# Mutating an antibody Fv against a DUF3717 protein

The target was a DUF3717 domain-containing protein from Pseudomonadota.

Target sequence: MNETVYSIEKIERAVNYWRGVEGPHDGVSLGETASRLANVYGNMIFTHEAVIAARDLDQALIGKIELAIKQQSLPLL

Starting Fv, with heavy (HC) and light (LC) chains each numbered sequentially: VH: EVQLVESGGGLVQPGGSLRLSCAASGFTFSDYFMSWVRQAPGKGLEWVATISDDGSNTYYLDSVKGRFTISRDSSKNTLYLQMNSLRAEDTAVYYCAPANVFDIGYWGQGTLVTVSS VL: DIQMTQSPSSLSASVGDRVTITCKASQNIRKYLAWYQQKPGKAPKTLIYLASELATGVPSRFSGSGSGTDFTLTISSLQPEDFATYFCLQLYTPPLTFGQGTKVEIK

The two are predicted to dock like this:
Amino acid sequence: MNETVYSIEKIERAVNYWRGVEGPHDGVSLGETASRLANVYGNMIFTHEAVIAARDLDQALIGKIELAIKQQSLPLL
Amino acid sequence: EVQLVESGGGLVQPGGSLRLSCAASGFTFSDYFMSWVRQAPGKGLEWVATISDDGSNTYYLDSVKGRFTISRDSSKNTLYLQMNSLRAEDTAVYYCAPANVFDIGYWGQGTLVTVSS
Amino acid sequence: DIQMTQSPSSLSASVGDRVTITCKASQNIRKYLAWYQQKPGKAPKTLIYLASELATGVPSRFSGSGSGTDFTLTISSLQPEDFATYFCLQLYTPPLTFGQGTKVEIK
Repeated sequence: MNETVYSIEKIERAVNYWRGVEGPHDGVSLGETASRLANVYGNMIFTHEAVIAARDLDQALIGKIELAIKQQSLPLL
Repeated sequence: EVQLVESGGGLVQPGGSLRLSCAASGFTFSDYFMSWVRQAPGKGLEWVATISDDGSNTYYLDSVKGRFTISRDSSKNTLYLQMNSLRAEDTAVYYCAPANVFDIGYWGQGTLVTVSS
Repeated sequence: DIQMTQSPSSLSASVGDRVTITCKASQNIRKYLAWYQQKPGKAPKTLIYLASELATGVPSRFSGSGSGTDFTLTISSLQPEDFATYFCLQLYTPPLTFGQGTKVEIK
């Protein structure tokens, strides 16, 4: 069974996409999706992890990452 | 509205200990990394420690490693800083704040720690 | 560790002046830089995050620019309430590090 992984760069792009979609930030809170992805990204930075396996993320978050990648018109799309 | 109330500061002799608390409200505490930042009187800002949203990872300024312990209790919406083996250079106002990869967010008003003989 | 060097350390300017404060990172921090304003006796407050994004409620005379190692905070028309100390912060990698601050005084 193949395992999907996300690079830290893809997670970063997903954070930035959802930050933009969910609206203004006032310093303490992001919208729900951006906040959850920002925590994933922050944990990867602190633990020095370059990738995360999709099976270590909940299914709803995987869908949000995939949407962000498709919508940003980046080389991977 | 977001509120953060630091407490537990005071005057302490070198080598002593203090435990700071930060009571949080107005946001979902368990969703955020939390940080302590300090400012010595008349000086700039210095990051001290960060704890991850679930508490599984902690990070410290090198000069406080082994002396300070950051912890959190999500059932009480409270962040803690246990400070042991205090030194004069630890004298500062200590702020708590939620954090993410873009910003250290709303800051409390701080609690003063004075380490003096 | 990433060092953040602010210039100038202090400045005096008149109401209406354009004020520019710079921050240099010792390593590439991409755009993970925030700017803070601190008034005497108060906690810092966020002005700019992601190098150029204006925080909610911050007047449009504030702007940020830059990426990589060189960043700028600009106040297009200085107002009396802008008397404060300004700090940059890198959030790219721990340890998180602040610049030393820039004190802005109104003539």

All structures and binding changes were predicted by computation, not measured in the laboratory.

## 1. HC p.Ser52Asn and LC p.Leu50Val

Against the starting design, HC p.Ser52Asn with LC p.Leu50Val was predicted to make a much better binder. In CDR-H2, serine had only grazed target Asn43, whereas the longer asparagine reached it with a hydrogen bond. In CDR-L2, valine lay against target Arg19 as leucine had. LC Tyr32 also gained a hydrogen bond to target Asn16, and LC Pro94 met target Ile45. Either mutation could have contributed, and both were carried forward in the incumbent, the best design so far.

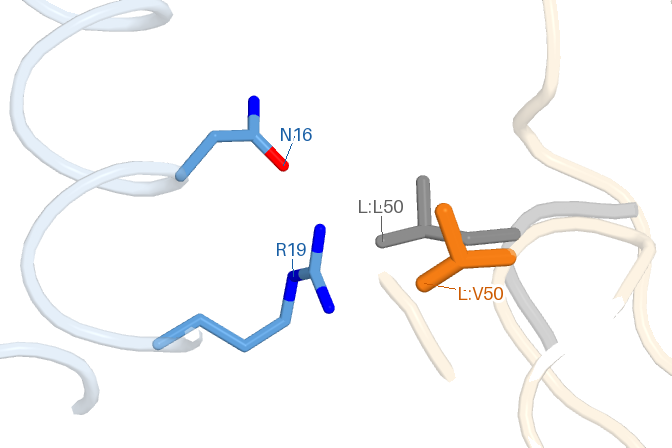
LC p.Leu50Val beside target Asn16 and Arg19, with the old side chain gray, the new one orange and target residues blue. Here and below, any dashes link polar atoms that lie close in one sampled model; the text goes by what most predictions agree on, which may be fewer bonds.

## 2. HC p.Asp31Asn, p.Tyr32Phe and p.Tyr59Ile

Predicted affinity following HC p.Asp31Asn, p.Tyr32Phe and p.Tyr59Ile turned out higher. Each position kept its partner. In CDR-H1, Asn31 retained the backbone hydrogen bond to target Asn39, and Phe32 rested on target Val28; in CDR-H2, Ile59 rested on target Phe46. LC Tyr32 lost its bond to target Asn16. The contacts did not explain the gain, although less polar side chains may have suited the two hydrophobic partners. All three mutations joined the incumbent.

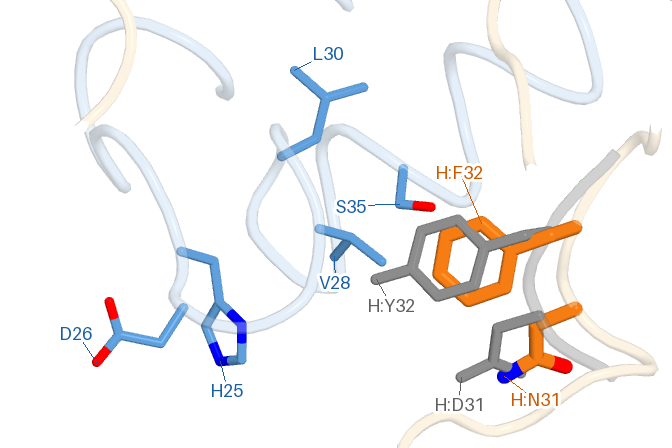
HC p.Tyr32Phe and p.Asp31Asn with target Asp26, Val28, Leu30 and Ser35.

## 3. HC p.Asn52Ser and LC p.Val50Leu

Under HC p.Asn52Ser and LC p.Val50Leu, computed affinity moved downward. This reversal of variant 1 removed the hydrogen bond from HC position 52 to target Asn43, while LC position 50 stayed against target Arg19. New bonds from HC Asn57 to target Asn43 and from HC Asn100 to the target Gly27 backbone apparently did not compensate. The incumbent kept its asparagine and valine.

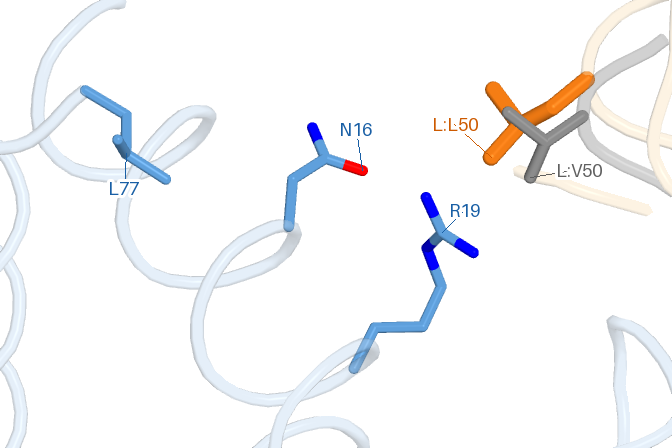
LC p.Val50Leu with target Asn16, Arg19 and Leu77.

## 4. HC p.Ile59Tyr and p.Val101Ile

For the variant bearing HC p.Ile59Tyr and p.Val101Ile, modelled binding showed a large loss relative to the incumbent. Tyrosine still contacted target Phe46, and isoleucine in CDR-H3 still contacted target Tyr41, but LC Tyr32 lost its own contact with that target tyrosine. Both mutations added bulk against a target helix, so crowding was a possible cause. Neither was kept.

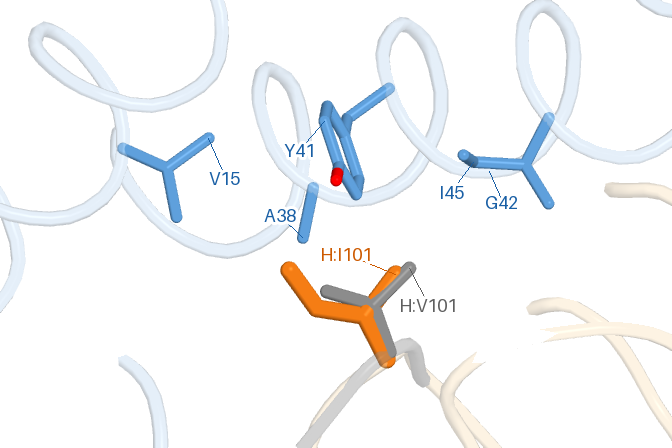
HC p.Val101Ile with target Ala38, Tyr41, Gly42 and Ile45.

## 5. HC p.Asp103Gln and LC p.Tyr92Glu

The complex formed with HC p.Asp103Gln and LC p.Tyr92Glu was predicted to be about as tight as the incumbent's. In CDR-H3, aspartate had only brushed target Ser29, while glutamine lay against target Gly27 and hydrogen-bonded to its backbone. LC position 92, in CDR-L3, had no consistent partner in either form. LC Tyr32 regained its bond to target Asn16 but left target Tyr41. These changes may have offset one another, and the incumbent stood.

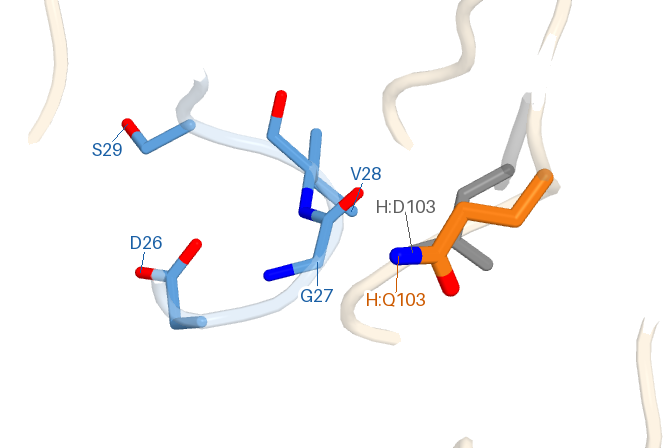
HC p.Asp103Gln with target Asp26, Gly27, Val28 and Ser29.

## 6. HC p.Tyr106Arg and LC p.Arg30Glu

Against the incumbent, HC p.Tyr106Arg with LC p.Arg30Glu was predicted to leave a poorer binder. The CDR-H3 tyrosine had covered target Gly27 and Val28 and hydrogen-bonded to the glycine's backbone; arginine scarcely reached this loop. In CDR-L1, glutamate replaced a salt bridge to target Glu12 with two neighboring negative charges. Both lost packing and repulsion were plausible causes, and the pair was discarded.

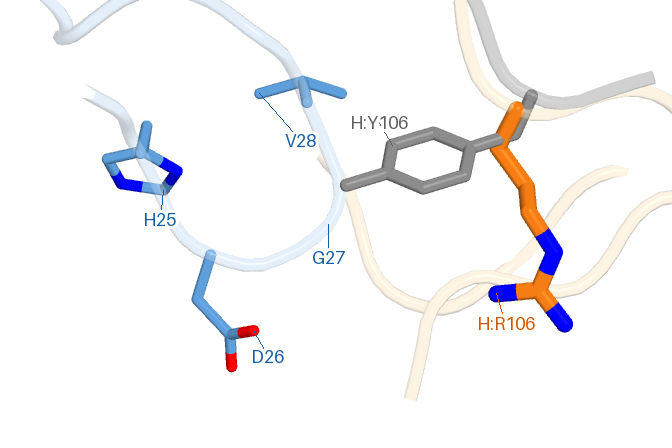
HC p.Tyr106Arg with target His25, Asp26, Gly27 and Val28.

## 7. HC p.Ile59Tyr and p.Phe102Tyr

Computed affinity following HC p.Ile59Tyr and p.Phe102Tyr turned out far lower. In CDR-H3, Tyr102 preserved the ring's contacts with target Val15, Arg19 and Leu30 and added a hydrogen bond to target Asn16. HC Tyr59 remained on target Phe46, but HC Thr50 lost contact with that ring. Because variant 4 also carried HC Tyr59, suspicion fell on this residue, although neither variant isolated it. The incumbent was retained.

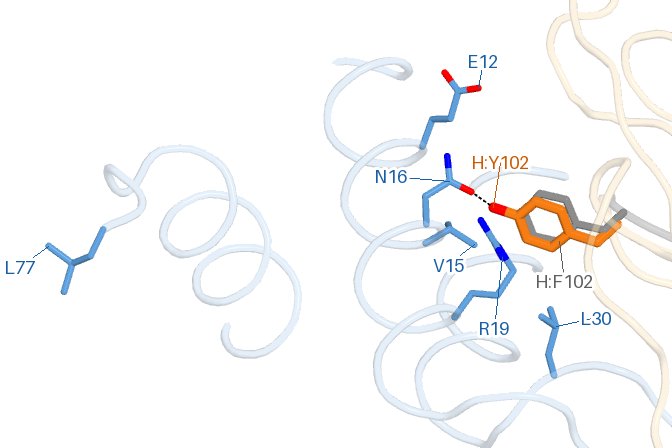
HC p.Phe102Tyr with target Val15, Asn16, Arg19 and Leu30.

## 8. HC p.Asn52Phe and LC p.Arg30Thr

Under HC p.Asn52Phe and LC p.Arg30Thr, predicted affinity moved sharply downward. The Fv could not be placed reliably on the target, so its new contacts were unknown. Phenylalanine could not have reproduced the hydrogen bond to target Asn43, nor threonine the salt bridge to target Glu12. Removing both polar anchors may have undone the complex, and neither mutation was kept.

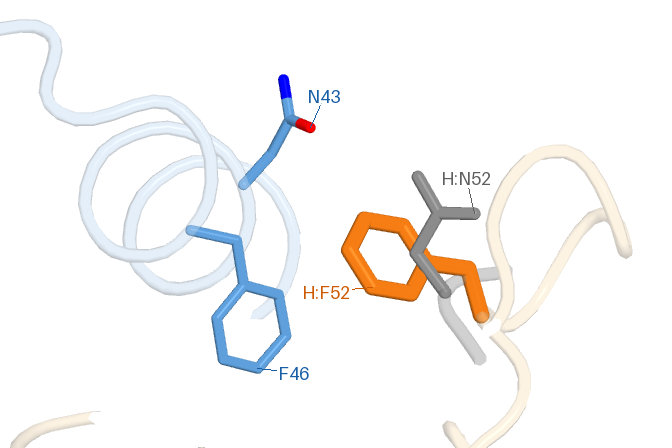
HC p.Asn52Phe with target Asn43 and Phe46.

## 9. LC p.Tyr49Asp and p.Tyr92Phe

For LC p.Tyr49Asp with p.Tyr92Phe, the predicted result was a loss of binding relative to the incumbent. Framework Tyr49 had lightly touched target Arg19, Pro24 and Ser29, and aspartate formed a salt bridge with that arginine. LC Phe92 had no persistent target contact. The contacts left the loss unexplained, though removing water from a charged group can cost more than a salt bridge returns. The incumbent stood.

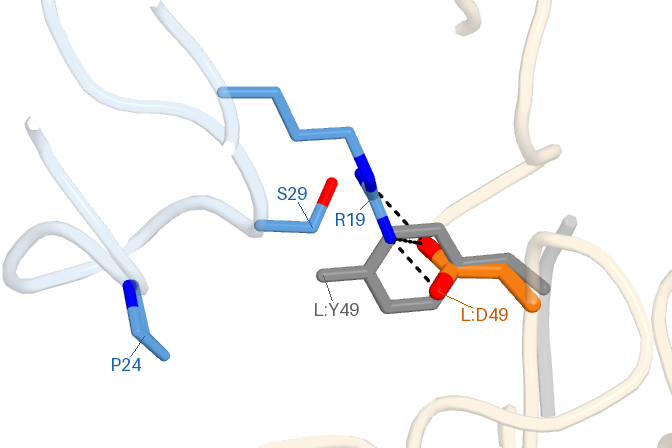
LC p.Tyr49Asp with target Arg19, Pro24 and Ser29.

## 10. HC p.Thr50Ile and LC p.Tyr92Phe

The complex bearing HC p.Thr50Ile and LC p.Tyr92Phe was expected to be looser than the incumbent's. Isoleucine in CDR-H2 met target Phe46 as threonine had, and LC Phe92 made only glancing contact with target Ile45. Neither change clearly accounted for the loss. The larger isoleucine may have fitted less well, but LC Phe92, shared with variant 9, was also suspect. Both were dropped.

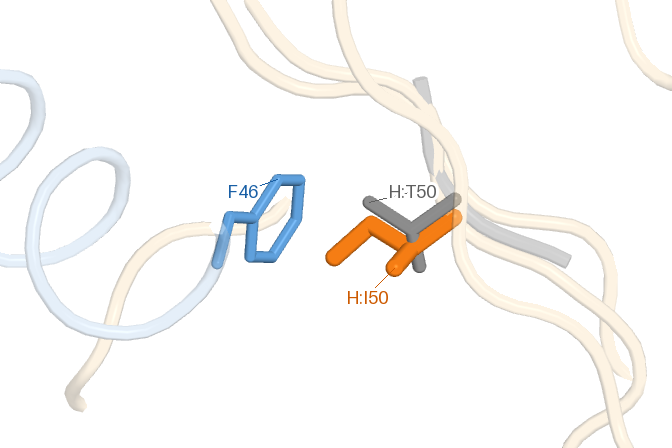
HC p.Thr50Ile with target Phe46.

## 11. HC p.Thr50Ala and p.Phe102Val

Against the incumbent, HC p.Thr50Ala with p.Phe102Val was predicted to give a weaker binder. Alanine hardly reached target Phe46, against which threonine had packed. Valine kept the contact with target Leu30 but gave up target Val15 and Arg19, which the phenyl ring had spanned. The smaller side chains probably left gaps at two parts of the interface, and neither was adopted.

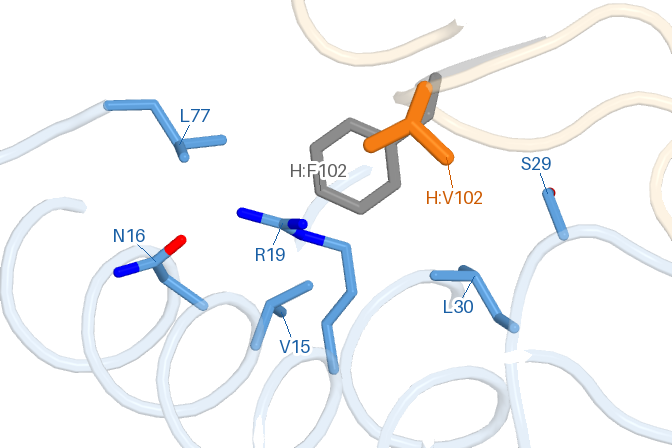
HC p.Phe102Val with target Val15, Arg19 and Leu30.

## 12. HC p.Phe33Ile and LC p.Val50Ala

Modelled affinity following HC p.Phe33Ile and LC p.Val50Ala turned out much lower, and no dependable binding orientation emerged. In the incumbent, the CDR-H1 phenylalanine lay across target Asn39, Gly42, Asn43 and Phe46. Glycine leaves room on a helix surface for a flat ring, and branched isoleucine may have filled that space poorly. Alanine also offered less surface to target Arg19. The pair was rejected.

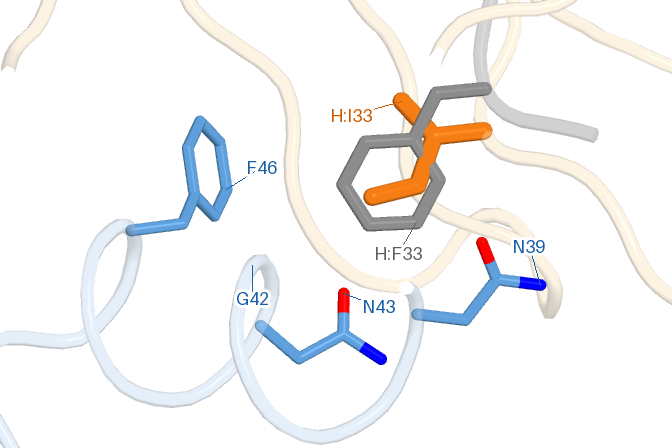
HC p.Phe33Ile with target Asn39, Gly42, Asn43 and Phe46.

## 13. HC p.Phe33Tyr and LC p.Tyr49Arg

Under HC p.Phe33Tyr and LC p.Tyr49Arg, computed affinity fell steeply. HC Tyr33 kept most of the ring's packing and added hydrogen bonds to the backbone of target Asn39 and Asn43 and to the latter's side chain. LC Arg49 settled against target Ser29, which tyrosine had only skimmed. These contacts did not explain the loss. Burial of the hydroxyl, or positive charge near target Arg19, may have been costly. The incumbent remained.

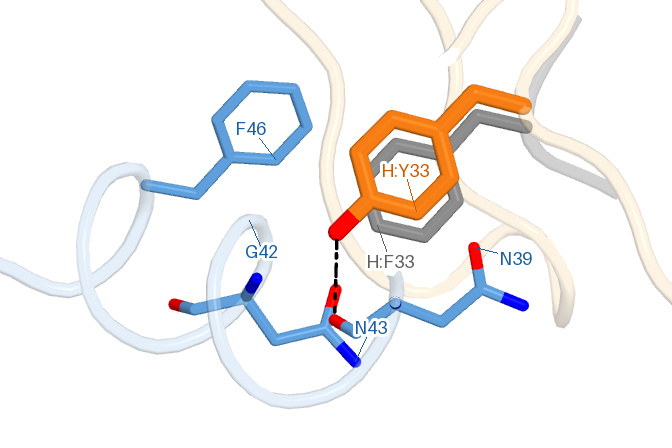
HC p.Phe33Tyr with target Asn39, Gly42, Asn43 and Phe46.

## 14. HC p.Asn100Ser and LC p.Tyr32Phe

For the HC p.Asn100Ser and LC p.Tyr32Phe variant, predicted binding fell short of the incumbent's. The CDR-H3 asparagine had hydrogen-bonded to target Ser29 and contacted target Leu30; the shorter serine held neither. In CDR-L1, phenylalanine stayed against target Tyr41 but lost the tyrosine's hydrogen bond and packing with target Glu12. New contacts from HC Val2, Phe27 and Phe32 to the target loop apparently did not make up the difference, and both mutations were set aside.

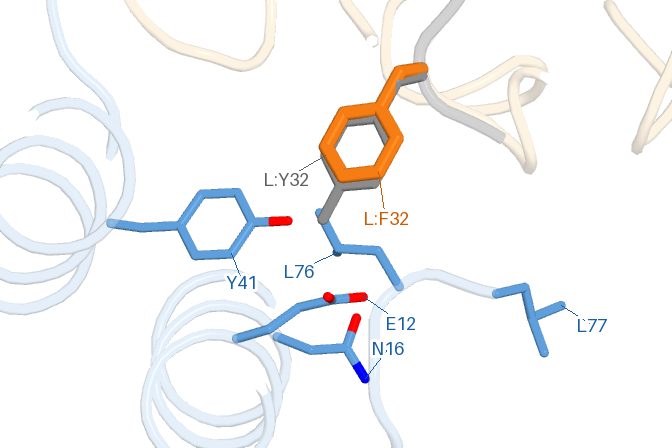
LC p.Tyr32Phe with target Glu12, Asn16 and Tyr41.

## 15. HC p.Phe102Val and LC p.Thr56Arg

The complex formed with HC p.Phe102Val and LC p.Thr56Arg was predicted to be looser than the incumbent's. In CDR-L2, arginine turned faint contacts into a salt bridge with target Asp26 and a hydrogen bond to the target Pro24 backbone. HC Val102, however, again lost target Val15 and Arg19. Together with variant 11, this suggested that the ring's packing was hard to replace. Neither mutation was carried forward.

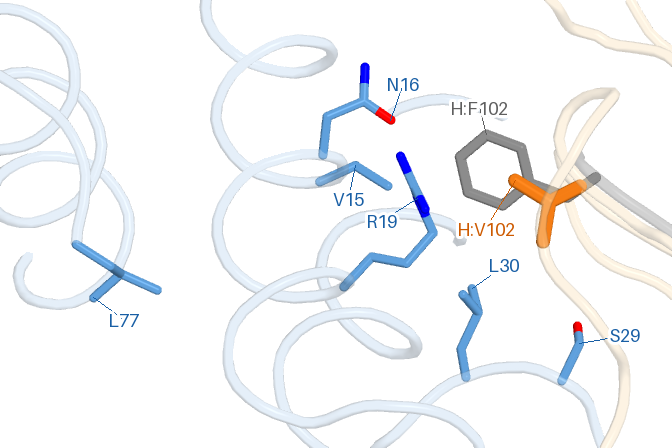
HC p.Phe102Val with target Val15, Asn16, Arg19 and Leu30.

## 16. HC p.Asn57Ser and LC p.Arg30Lys

Against the incumbent, HC p.Asn57Ser with LC p.Arg30Lys was predicted to make a better binder. Serine in CDR-H2 kept the contact with target Phe46, and lysine preserved the salt bridge to target Glu12. The new contacts lay elsewhere: HC Asp103 met target Val28, and HC Tyr106 hydrogen-bonded to target Asp26 and Ser29. The two conservative mutations may together have let CDR-H3 sit more closely on the target loop. This variant became the incumbent.

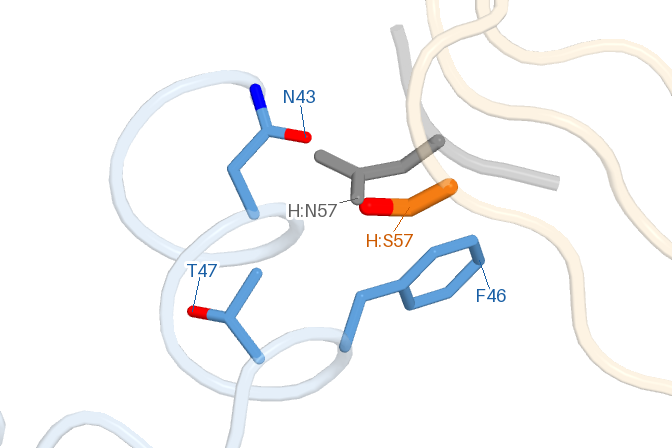
HC p.Asn57Ser with target Asn43, Phe46 and Thr47.

## 17. HC p.Phe33Asp and p.Thr50Ala

Predicted affinity following HC p.Phe33Asp and p.Thr50Ala turned out far lower, and the complex was too uncertain for contacts to be read. Both original residues had pressed against target Phe46, with the phenylalanine also covering target Asn39, Gly42 and Asn43. A short carboxylate and a methyl group were probably poor substitutes on this partly hydrophobic surface. The incumbent was unchanged.

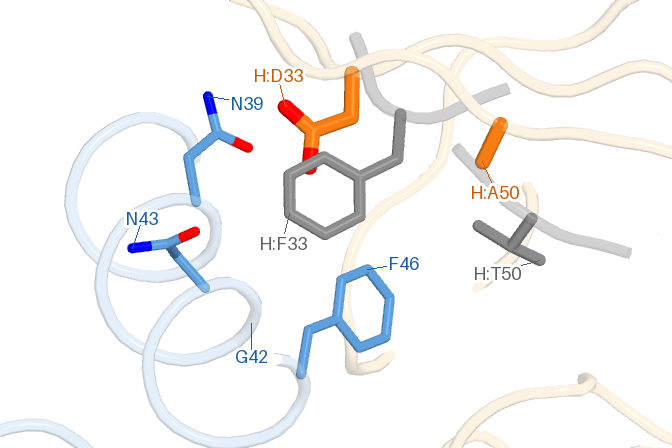
HC p.Phe33Asp and p.Thr50Ala with target Asn39, Gly42, Asn43 and Phe46.

## The final design

Variant 16 was the best overall, with a confidently modelled interface and much better predicted binding than the start. It carried HC p.Asp31Asn, p.Tyr32Phe, p.Ser52Asn, p.Asn57Ser and p.Tyr59Ile, together with LC p.Arg30Lys and p.Leu50Val.

Final sequence: VH: EVQLVESGGGLVQPGGSLRLSCAASGFTFSNFFMSWVRQAPGKGLEWVATINDDGSSTIYLDSVKGRFTISRDSSKNTLYLQMNSLRAEDTAVYYCAPANVFDIGYWGQGTLVTVSS VL: DIQMTQSPSSLSASVGDRVTITCKASQNIKKYLAWYQQKPGKAPKTLIYVASELATGVPSRFSGSGSGTDFTLTISSLQPEDFATYFCLQLYTPPLTFGQGTKVEIK

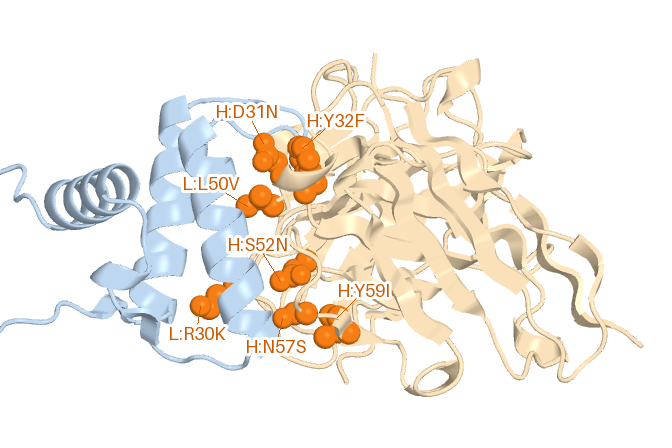
The whole final complex, with the target pale blue, the binder pale orange and side chains that differ from the start as orange spheres.

## What the predictions favored

Every variant combined mutations, so preferences at single positions remained inferences.

Along the target helix from Asn39 to Phe46, the predictions favored phenylalanine at HC 33; every variant replacing it, even with tyrosine, fared much worse. HC Asn52 and Asp53 supplied hydrogen-bonding groups for the target asparagines, while the modestly sized HC Thr50, Ser57 and Ile59 surrounded target Phe46, and HC Val101 met target Tyr41.

Along the target helix from Glu12 to Arg19, they favored a positive charge at LC 30 opposite Glu12, a tyrosine hydroxyl at LC 32, compact valine at LC 50, and a phenyl ring at HC 102 reaching across to target Leu30. Against the target loop from Asp26 to Ser29, they favored the rings of HC Phe32 and Tyr106 and the amide of HC Asn100.

The predictions argued against shrinking the central rings, adding bulk at HC 50, 59 or 101, and placing an acid beside target Glu12. An extra hydrogen bond or salt bridge was an unreliable guide, since several variants gained one and still lost predicted affinity. The improvements came from mutations that kept existing partners while adjusting side-chain size and polarity.